The target, a carrier domain-containing protein from Pseudomonadota, offers a site where hydrophobic side chains lie right beside a run of acidic ones. A binder has to cover the greasy surface without leaving those carboxylates stripped of both water and partners.

Target sequence: MQHLEAVRNILGDVLNLGERKHTLTASSVLLGNIPELDSMAVVNVITALEEYFDFSVDDDEISAQTFETLGSLALFVEHKLSH

Starting minibinder, 66 residues: QSLREEALEILESRGIRPRSERQLKRLIRILIALLAIRLAYEEAGGEETEEEFFREFEAIARRVRR

Predicted starting complex, target first:
Amino acid sequence: MQHLEAVRNILGDVLNLGERKHTLTASSVLLGNIPELDSMAVVNVITALEEYFDFSVDDDEISAQTFETLGSLALFVEHKLSH
Amino acid sequence: QSLREEALEILESRGIRPRSERQLKRLIRILIALLAIRLAYEEAGGEETEEEFFREFEAIARRVRR
Repeated sequence: MQHLEAVRNILGDVLNLGERKHTLTASSVLLGNIPELDSMAVVNVITALEEYFDFSVDDDEISAQTFETLGSLALFVEHKLSH
Repeated sequence: QSLREEALEILESRGIRPRSERQLKRLIRILIALLAIRLAYEEAGGEETEEEFFREFEAIARRVRR
């Protein structure tokens, strides 16, 4: 997964996780598992991803699966950068 | 139906009238995030009443529209 480290760091920064970000792996569940990841945080993470990777996320692309795990979020980023 | 479509239906049904295009886009995206979180909780066996969902959204919308 090409962007896992960058996405992990973005999550850590936006959610202010500190050292807890280092416990996140591709299989780590995000929604429903990380209390800091509320509705405003999801929006802030999307904005941070758009800025860091220089792409635009369409509202139709956002789903519960997008934010299911760190891996699914990293795969979403990989897809955006490929097409 | 996409989460974006559901979010637009909620804004219309609740009579929420954003004052600008920027405010509208922000409210839509926040609703999408709330819906995604609700679906994740439901998959984990949790429940959220419609009243609890809209109470949370109304509180957030008030902050956005300030």

All structures and binding effects here are computed, and none is measured. The binder meets the target mainly through its second helix. Every change is in the binder and is judged against the baseline, the best design so far.

## Design 1

With I32H and L34H in place, the target is predicted to be engaged worse than by the baseline. H32 keeps isoleucine's contacts with target D59 and I62, and H34 adds a hydrogen bond to target S39. However, binder R4 loses its salt bridge to target D60, and the more polar rings may be costly to bury.

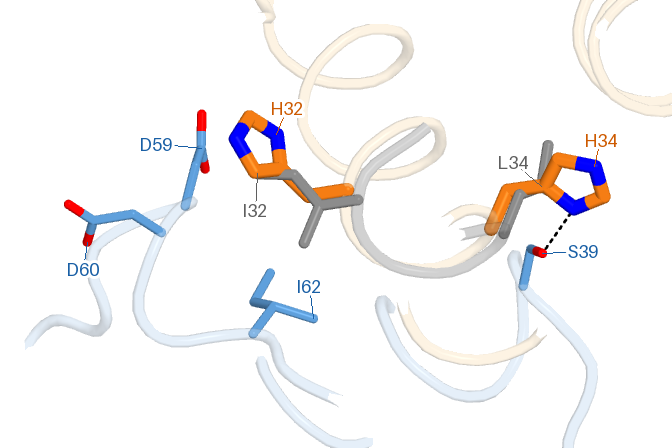
I32H and L34H near target S39, D59 and I62, with old side chains gray, new ones orange and target residues blue. Dashes in these pictures mark polar contacts in a single prediction; a bond that most other predictions lack is treated as absent in the text.

## Design 2

I'd call A36V with Y41F a predicted winner, and it becomes the baseline. Alanine 36 rested on target A64, and valine reaches S63 as well, while F41 gives up tyrosine's contact with target G32. Fuller packing at 36 is a plausible cause, though the changes aren't separated.

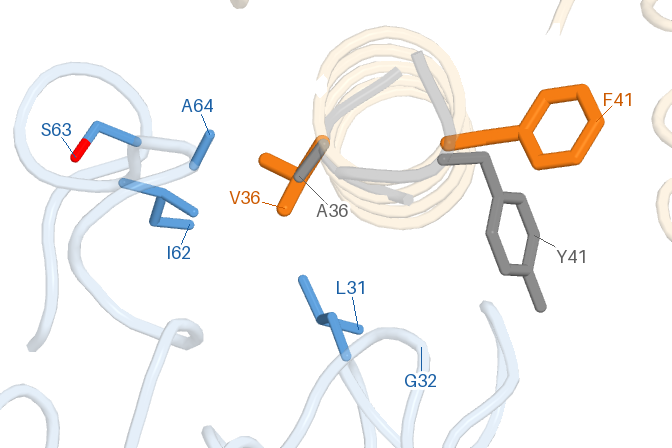
A36V and Y41F with target L31, G32, S63 and A64.

## Design 3

For I28Q with I30V, predicted affinity goes sharply down. Position 28 only grazes target D59 either way, but the shorter V30 loosens isoleucine's hold on target M40. I suspect that lost hydrophobic packing, although glutamine could also disturb the binder itself.

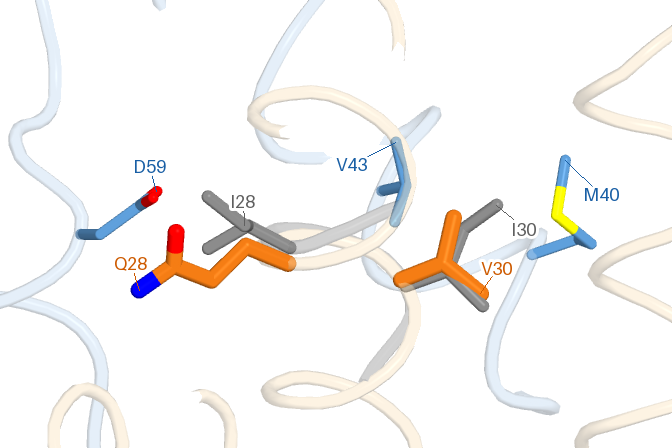
I30V and I28Q beside target M40, V43 and D59.

## Design 4

If R29S and I32R are introduced, the computed verdict is severe impairment. The complex can't be modelled reliably, so only the old contacts can guide us. R29 lay against target V43, formed salt bridges with E50 and D59, and hydrogen-bonded to the V57 backbone. Serine can't span that network, and R32 brings charge beside hydrophobic target I62.

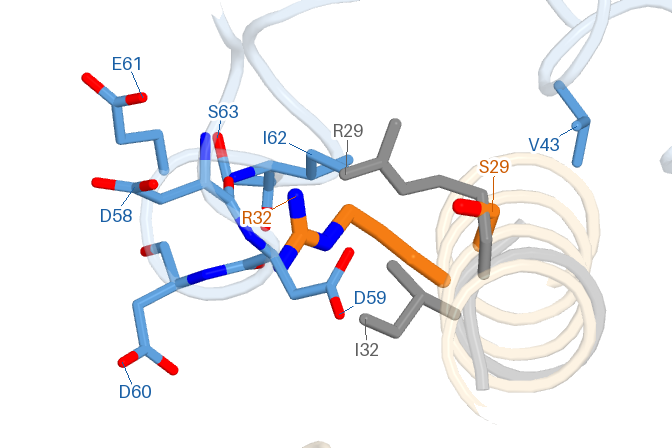
R29S and I32R laid onto the earlier pose, with target V43, D59 and I62.

## Design 5

The expected effect of L3R with L34Y on affinity is essentially nil, so the baseline stays. R3 loses leucine's faint contact with target I62 and S63, while Y34 sits on target S39 as leucine did. Elsewhere, gains at target V43 and L31 may offset losses at D59, D60 and I62.

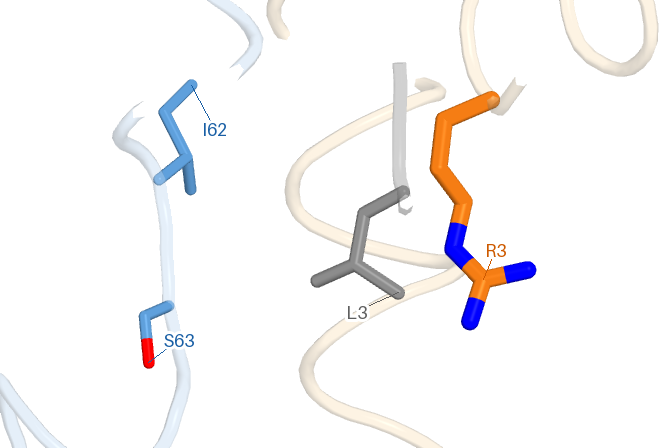
L3R near target I62 and S63.

## Design 6

With R4A and L34I, the modelled binder engages the target less well. A4 still touches target D59 but no longer D60, and has no charge to complement either. I34 stays on target S39. Binder E56 gains a hydrogen bond to that serine, apparently without making up the deficit.

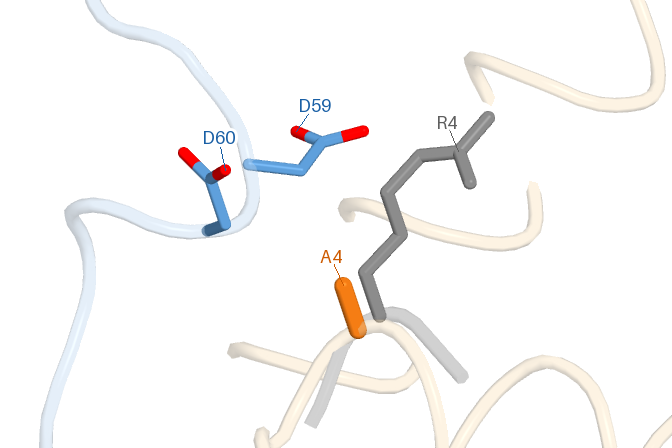
R4A beside target D59 and D60.

## Design 7

I'd call R26N with R29K a heavy loser in the prediction. No dependable pose emerges. R26 only brushed target M40 and V43, so suspicion falls on 29: lysine keeps the charge but lacks the flat guanidinium group that can donate hydrogen bonds in several directions.

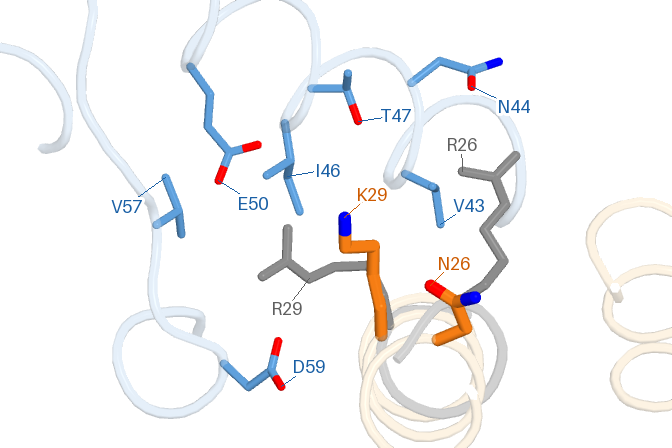
R29K and R26N with target V43, E50, V57 and D59.

## Design 8

L3I with E56M sends computed affinity far down. Position 3 trades glancing contact with target I62 and S63 for equally faint contact with D59 and D60. M56 loses glutamate's light touch on target S39, and binder L39 leaves target A64. These modest shifts don't explain so large a drop.

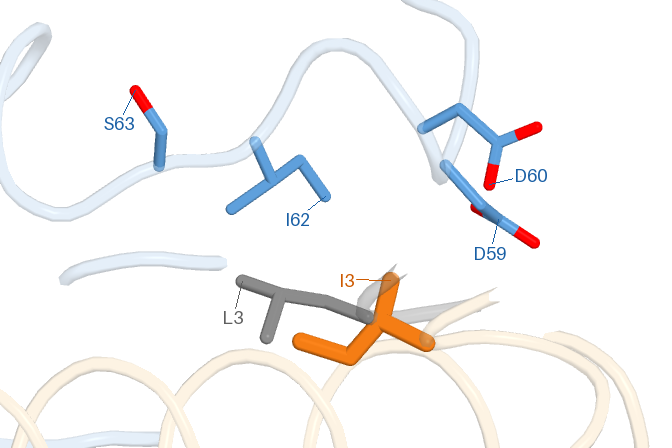
L3I near target D59, D60, I62 and S63.

## Design 9

Introduce L3W and A33K, and the predicted verdict is major impairment. The binder finds no convincing placement. L3 was peripheral, but A33 sat against target S39 and V42, where a long, charged lysine probably has neither room nor a partner.

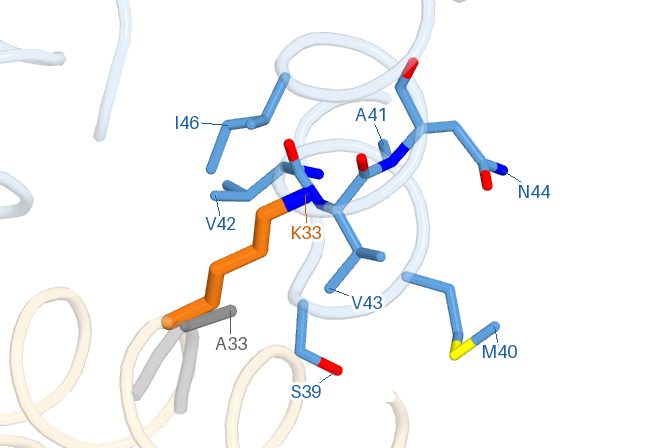
A33K laid onto the earlier pose, with target S39, V42 and V43.

## Design 10

The modelled effect of L34I with I60L is detrimental. L60 keeps the contact with target M40, but I34 only skims target S39, and binder I30 comes off M40. Both designs carrying I34 fare worse, hinting that branching next to the backbone suits this helical position poorly.

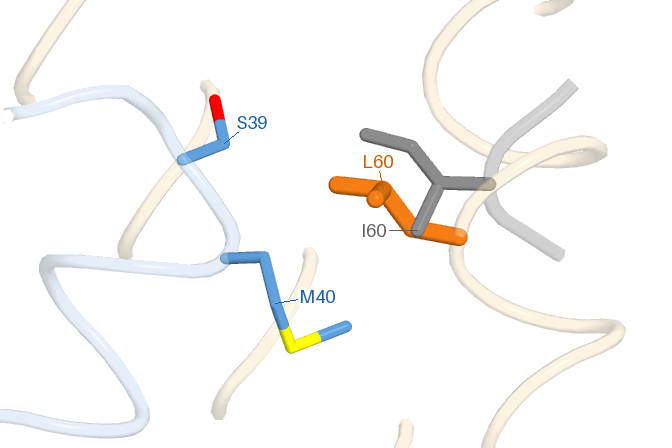
I60L beside target S39 and M40.

## Design 11

With A33V and L39V in place, predicted engagement falls below the baseline's. V33 adds target V43 to alanine's contacts with S39 and V42, while V39 loses leucine's contact with target A64. The added contact at 33 could reflect crowding.

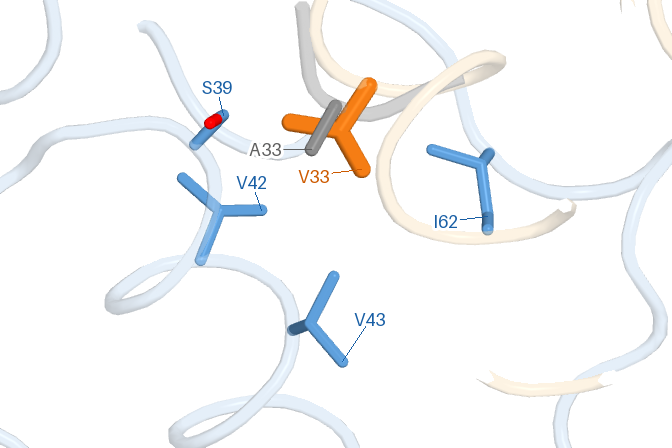
A33V against target S39, V42 and V43.

## Design 12

I'd call R29E with R63M a big predicted loser. There is no trustworthy pose to inspect. Binder R63 had no consistent partner, whereas E29 puts negative charge where arginine paired with target E50 and D59, making repulsion the natural inference.

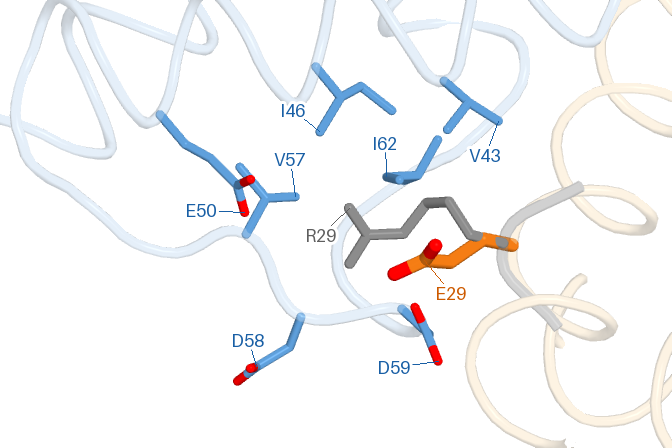
R29E with target E50, V57 and D59.

## Design 13

For L3M with I32P, expected affinity drops steeply. Neither new residue keeps a lasting contact, so the packing of I32 on target D59 and I62 is gone. The binder shifts, pulling its R4 and I30 off their partners. Proline lacks the amide hydrogen a helix needs and probably distorts the binding helix.

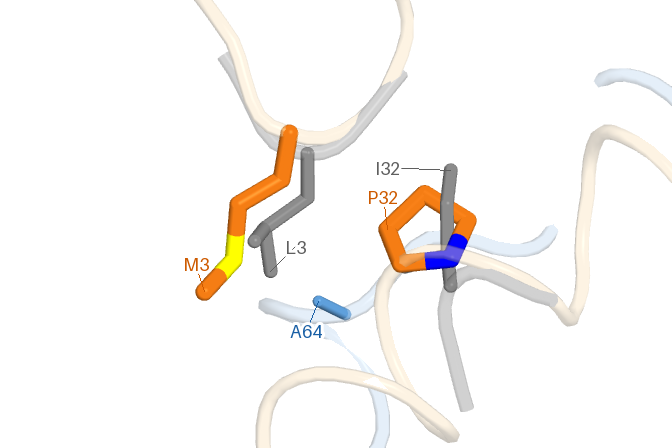
I32P and L3M near target A64, with the old binder laid onto the new pose.

## Design 14

If A33I and R63Y go in, the forecast is severe impairment. I33 extends alanine's contacts to target V43 and I46, and previously unengaged position 63 now meets target M40. Yet binder R29 loses target V43, and binder R4 stops packing against D59 and D60. Bulk at 33 may be wedging the surfaces apart.

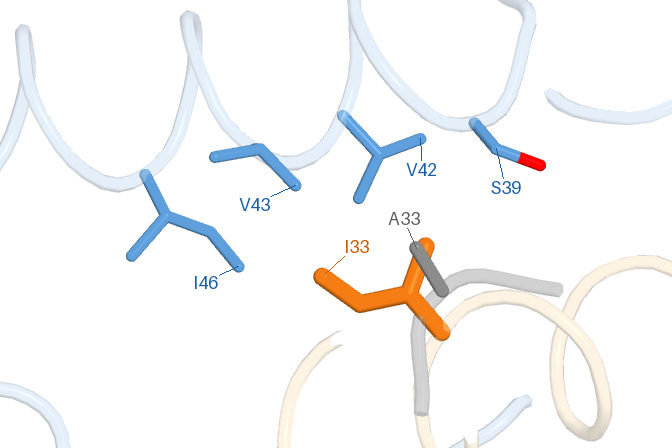
A33I among target S39, V42, V43 and I46.

## Design 15

The predicted effect of A33Y with A40Y is strongly detrimental. No credible complex forms in the model. The alanines fitted against target S39 and V42, and against L31, respectively, and aromatic rings probably overfill one or both spaces.

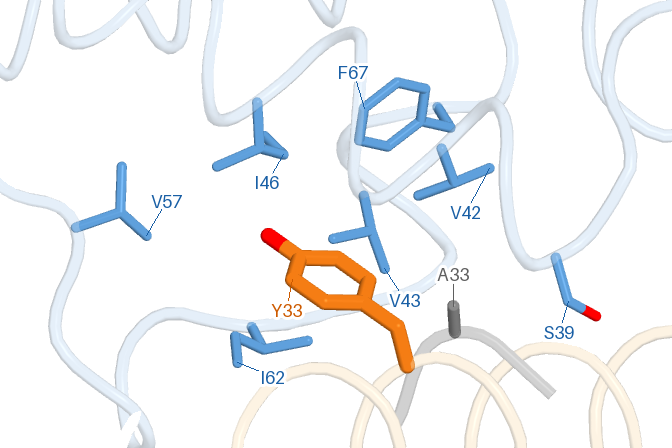
A33Y with target S39, V42, V43 and I46.

## Design 16

With A33G and L39A, the target is predicted to be engaged better, and this becomes the baseline. G33 now only brushes target S39, V42 and V43, and A39 eases off target A64. Meanwhile binder V36 exchanges target S63 for L31 and F67, and binder I28 settles on D59, though I30 leaves M40. Less bulk may let the helix seat more snugly, which fits the losses in every design that enlarges 33.

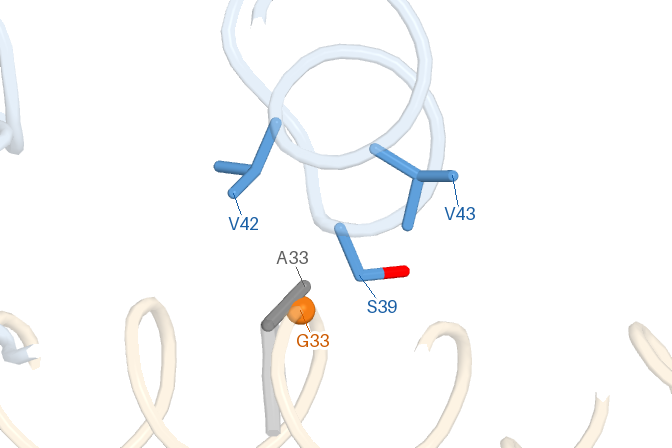
A33G facing target S39, V42 and V43.

## Design 17

I'd call K25H with L27A a loser on predicted binding. H25 grazes target D59 as lysine did, and position 27 has no stable target contact before or after. The contacts leave this unexplained; reduced positive charge or poorer packing within the binder might contribute.

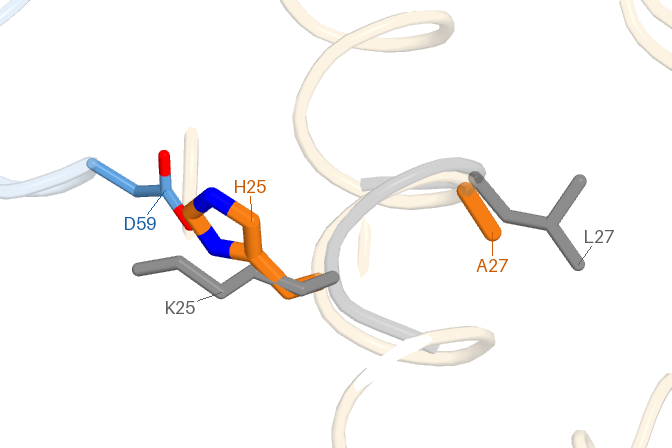
K25H and L27A, with target D59.

## Design 18

For A40G with E48V, computed affinity goes up, and both changes are kept. G40 relaxes alanine's contact with target L31, and binder I37 now reaches target L37. Loop position 48 makes no persistent contact as either residue. Closer seating could explain the gain, as could removing a negative charge from a binder facing an acidic target.

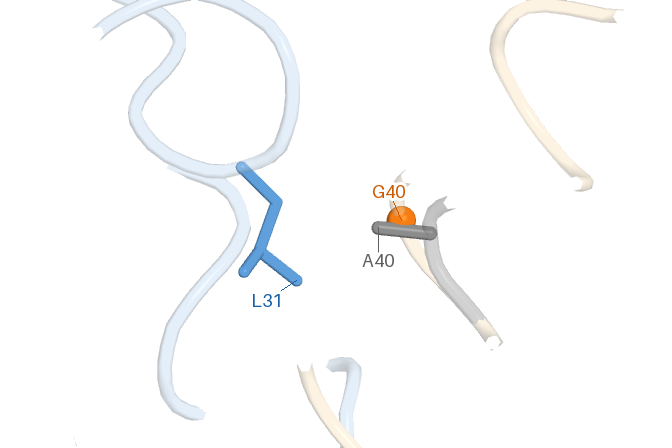
A40G beside target L31.

## What this target wants

The best design overall is design 18, which carries A36V, Y41F, A33G, L39A, A40G and E48V. It is predicted to bind far better than the start, with a confidently modelled interface.

Final sequence: QSLREEALEILESRGIRPRSERQLKRLIRILIGLLVIRAGFEEAGGEVTEEEFFREFEAIARRVRR

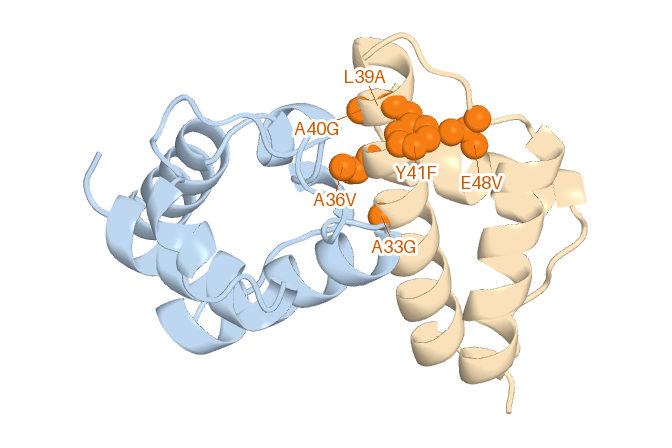
The final complex, target pale blue and binder pale orange, with side chains that differ from the start as orange spheres.

The predictions favor arginine at binder position 29, its stem against target V43, I46 and I62 and its tip engaging D59 and the V57 backbone. Binder R4 supports it by pairing with target D60.

Around these, they favor moderate hydrophobic side chains on the binder: I32 against target D59 and I62, V36 against L31, V42, A64 and F67, I37 against L37, D38, S39 and V42, and I60 against M40. Binder L34 covers target S39, to which binder E56 hydrogen-bonds. Small residues appear to suit binder positions 33, 39 and 40, probably by allowing close approach.

The predictions argue against replacing R29, even with lysine, enlarging 33, putting polar residues or proline at 32, or using isoleucine at 34. Since the changes all come in pairs, these individual preferences remain inferences.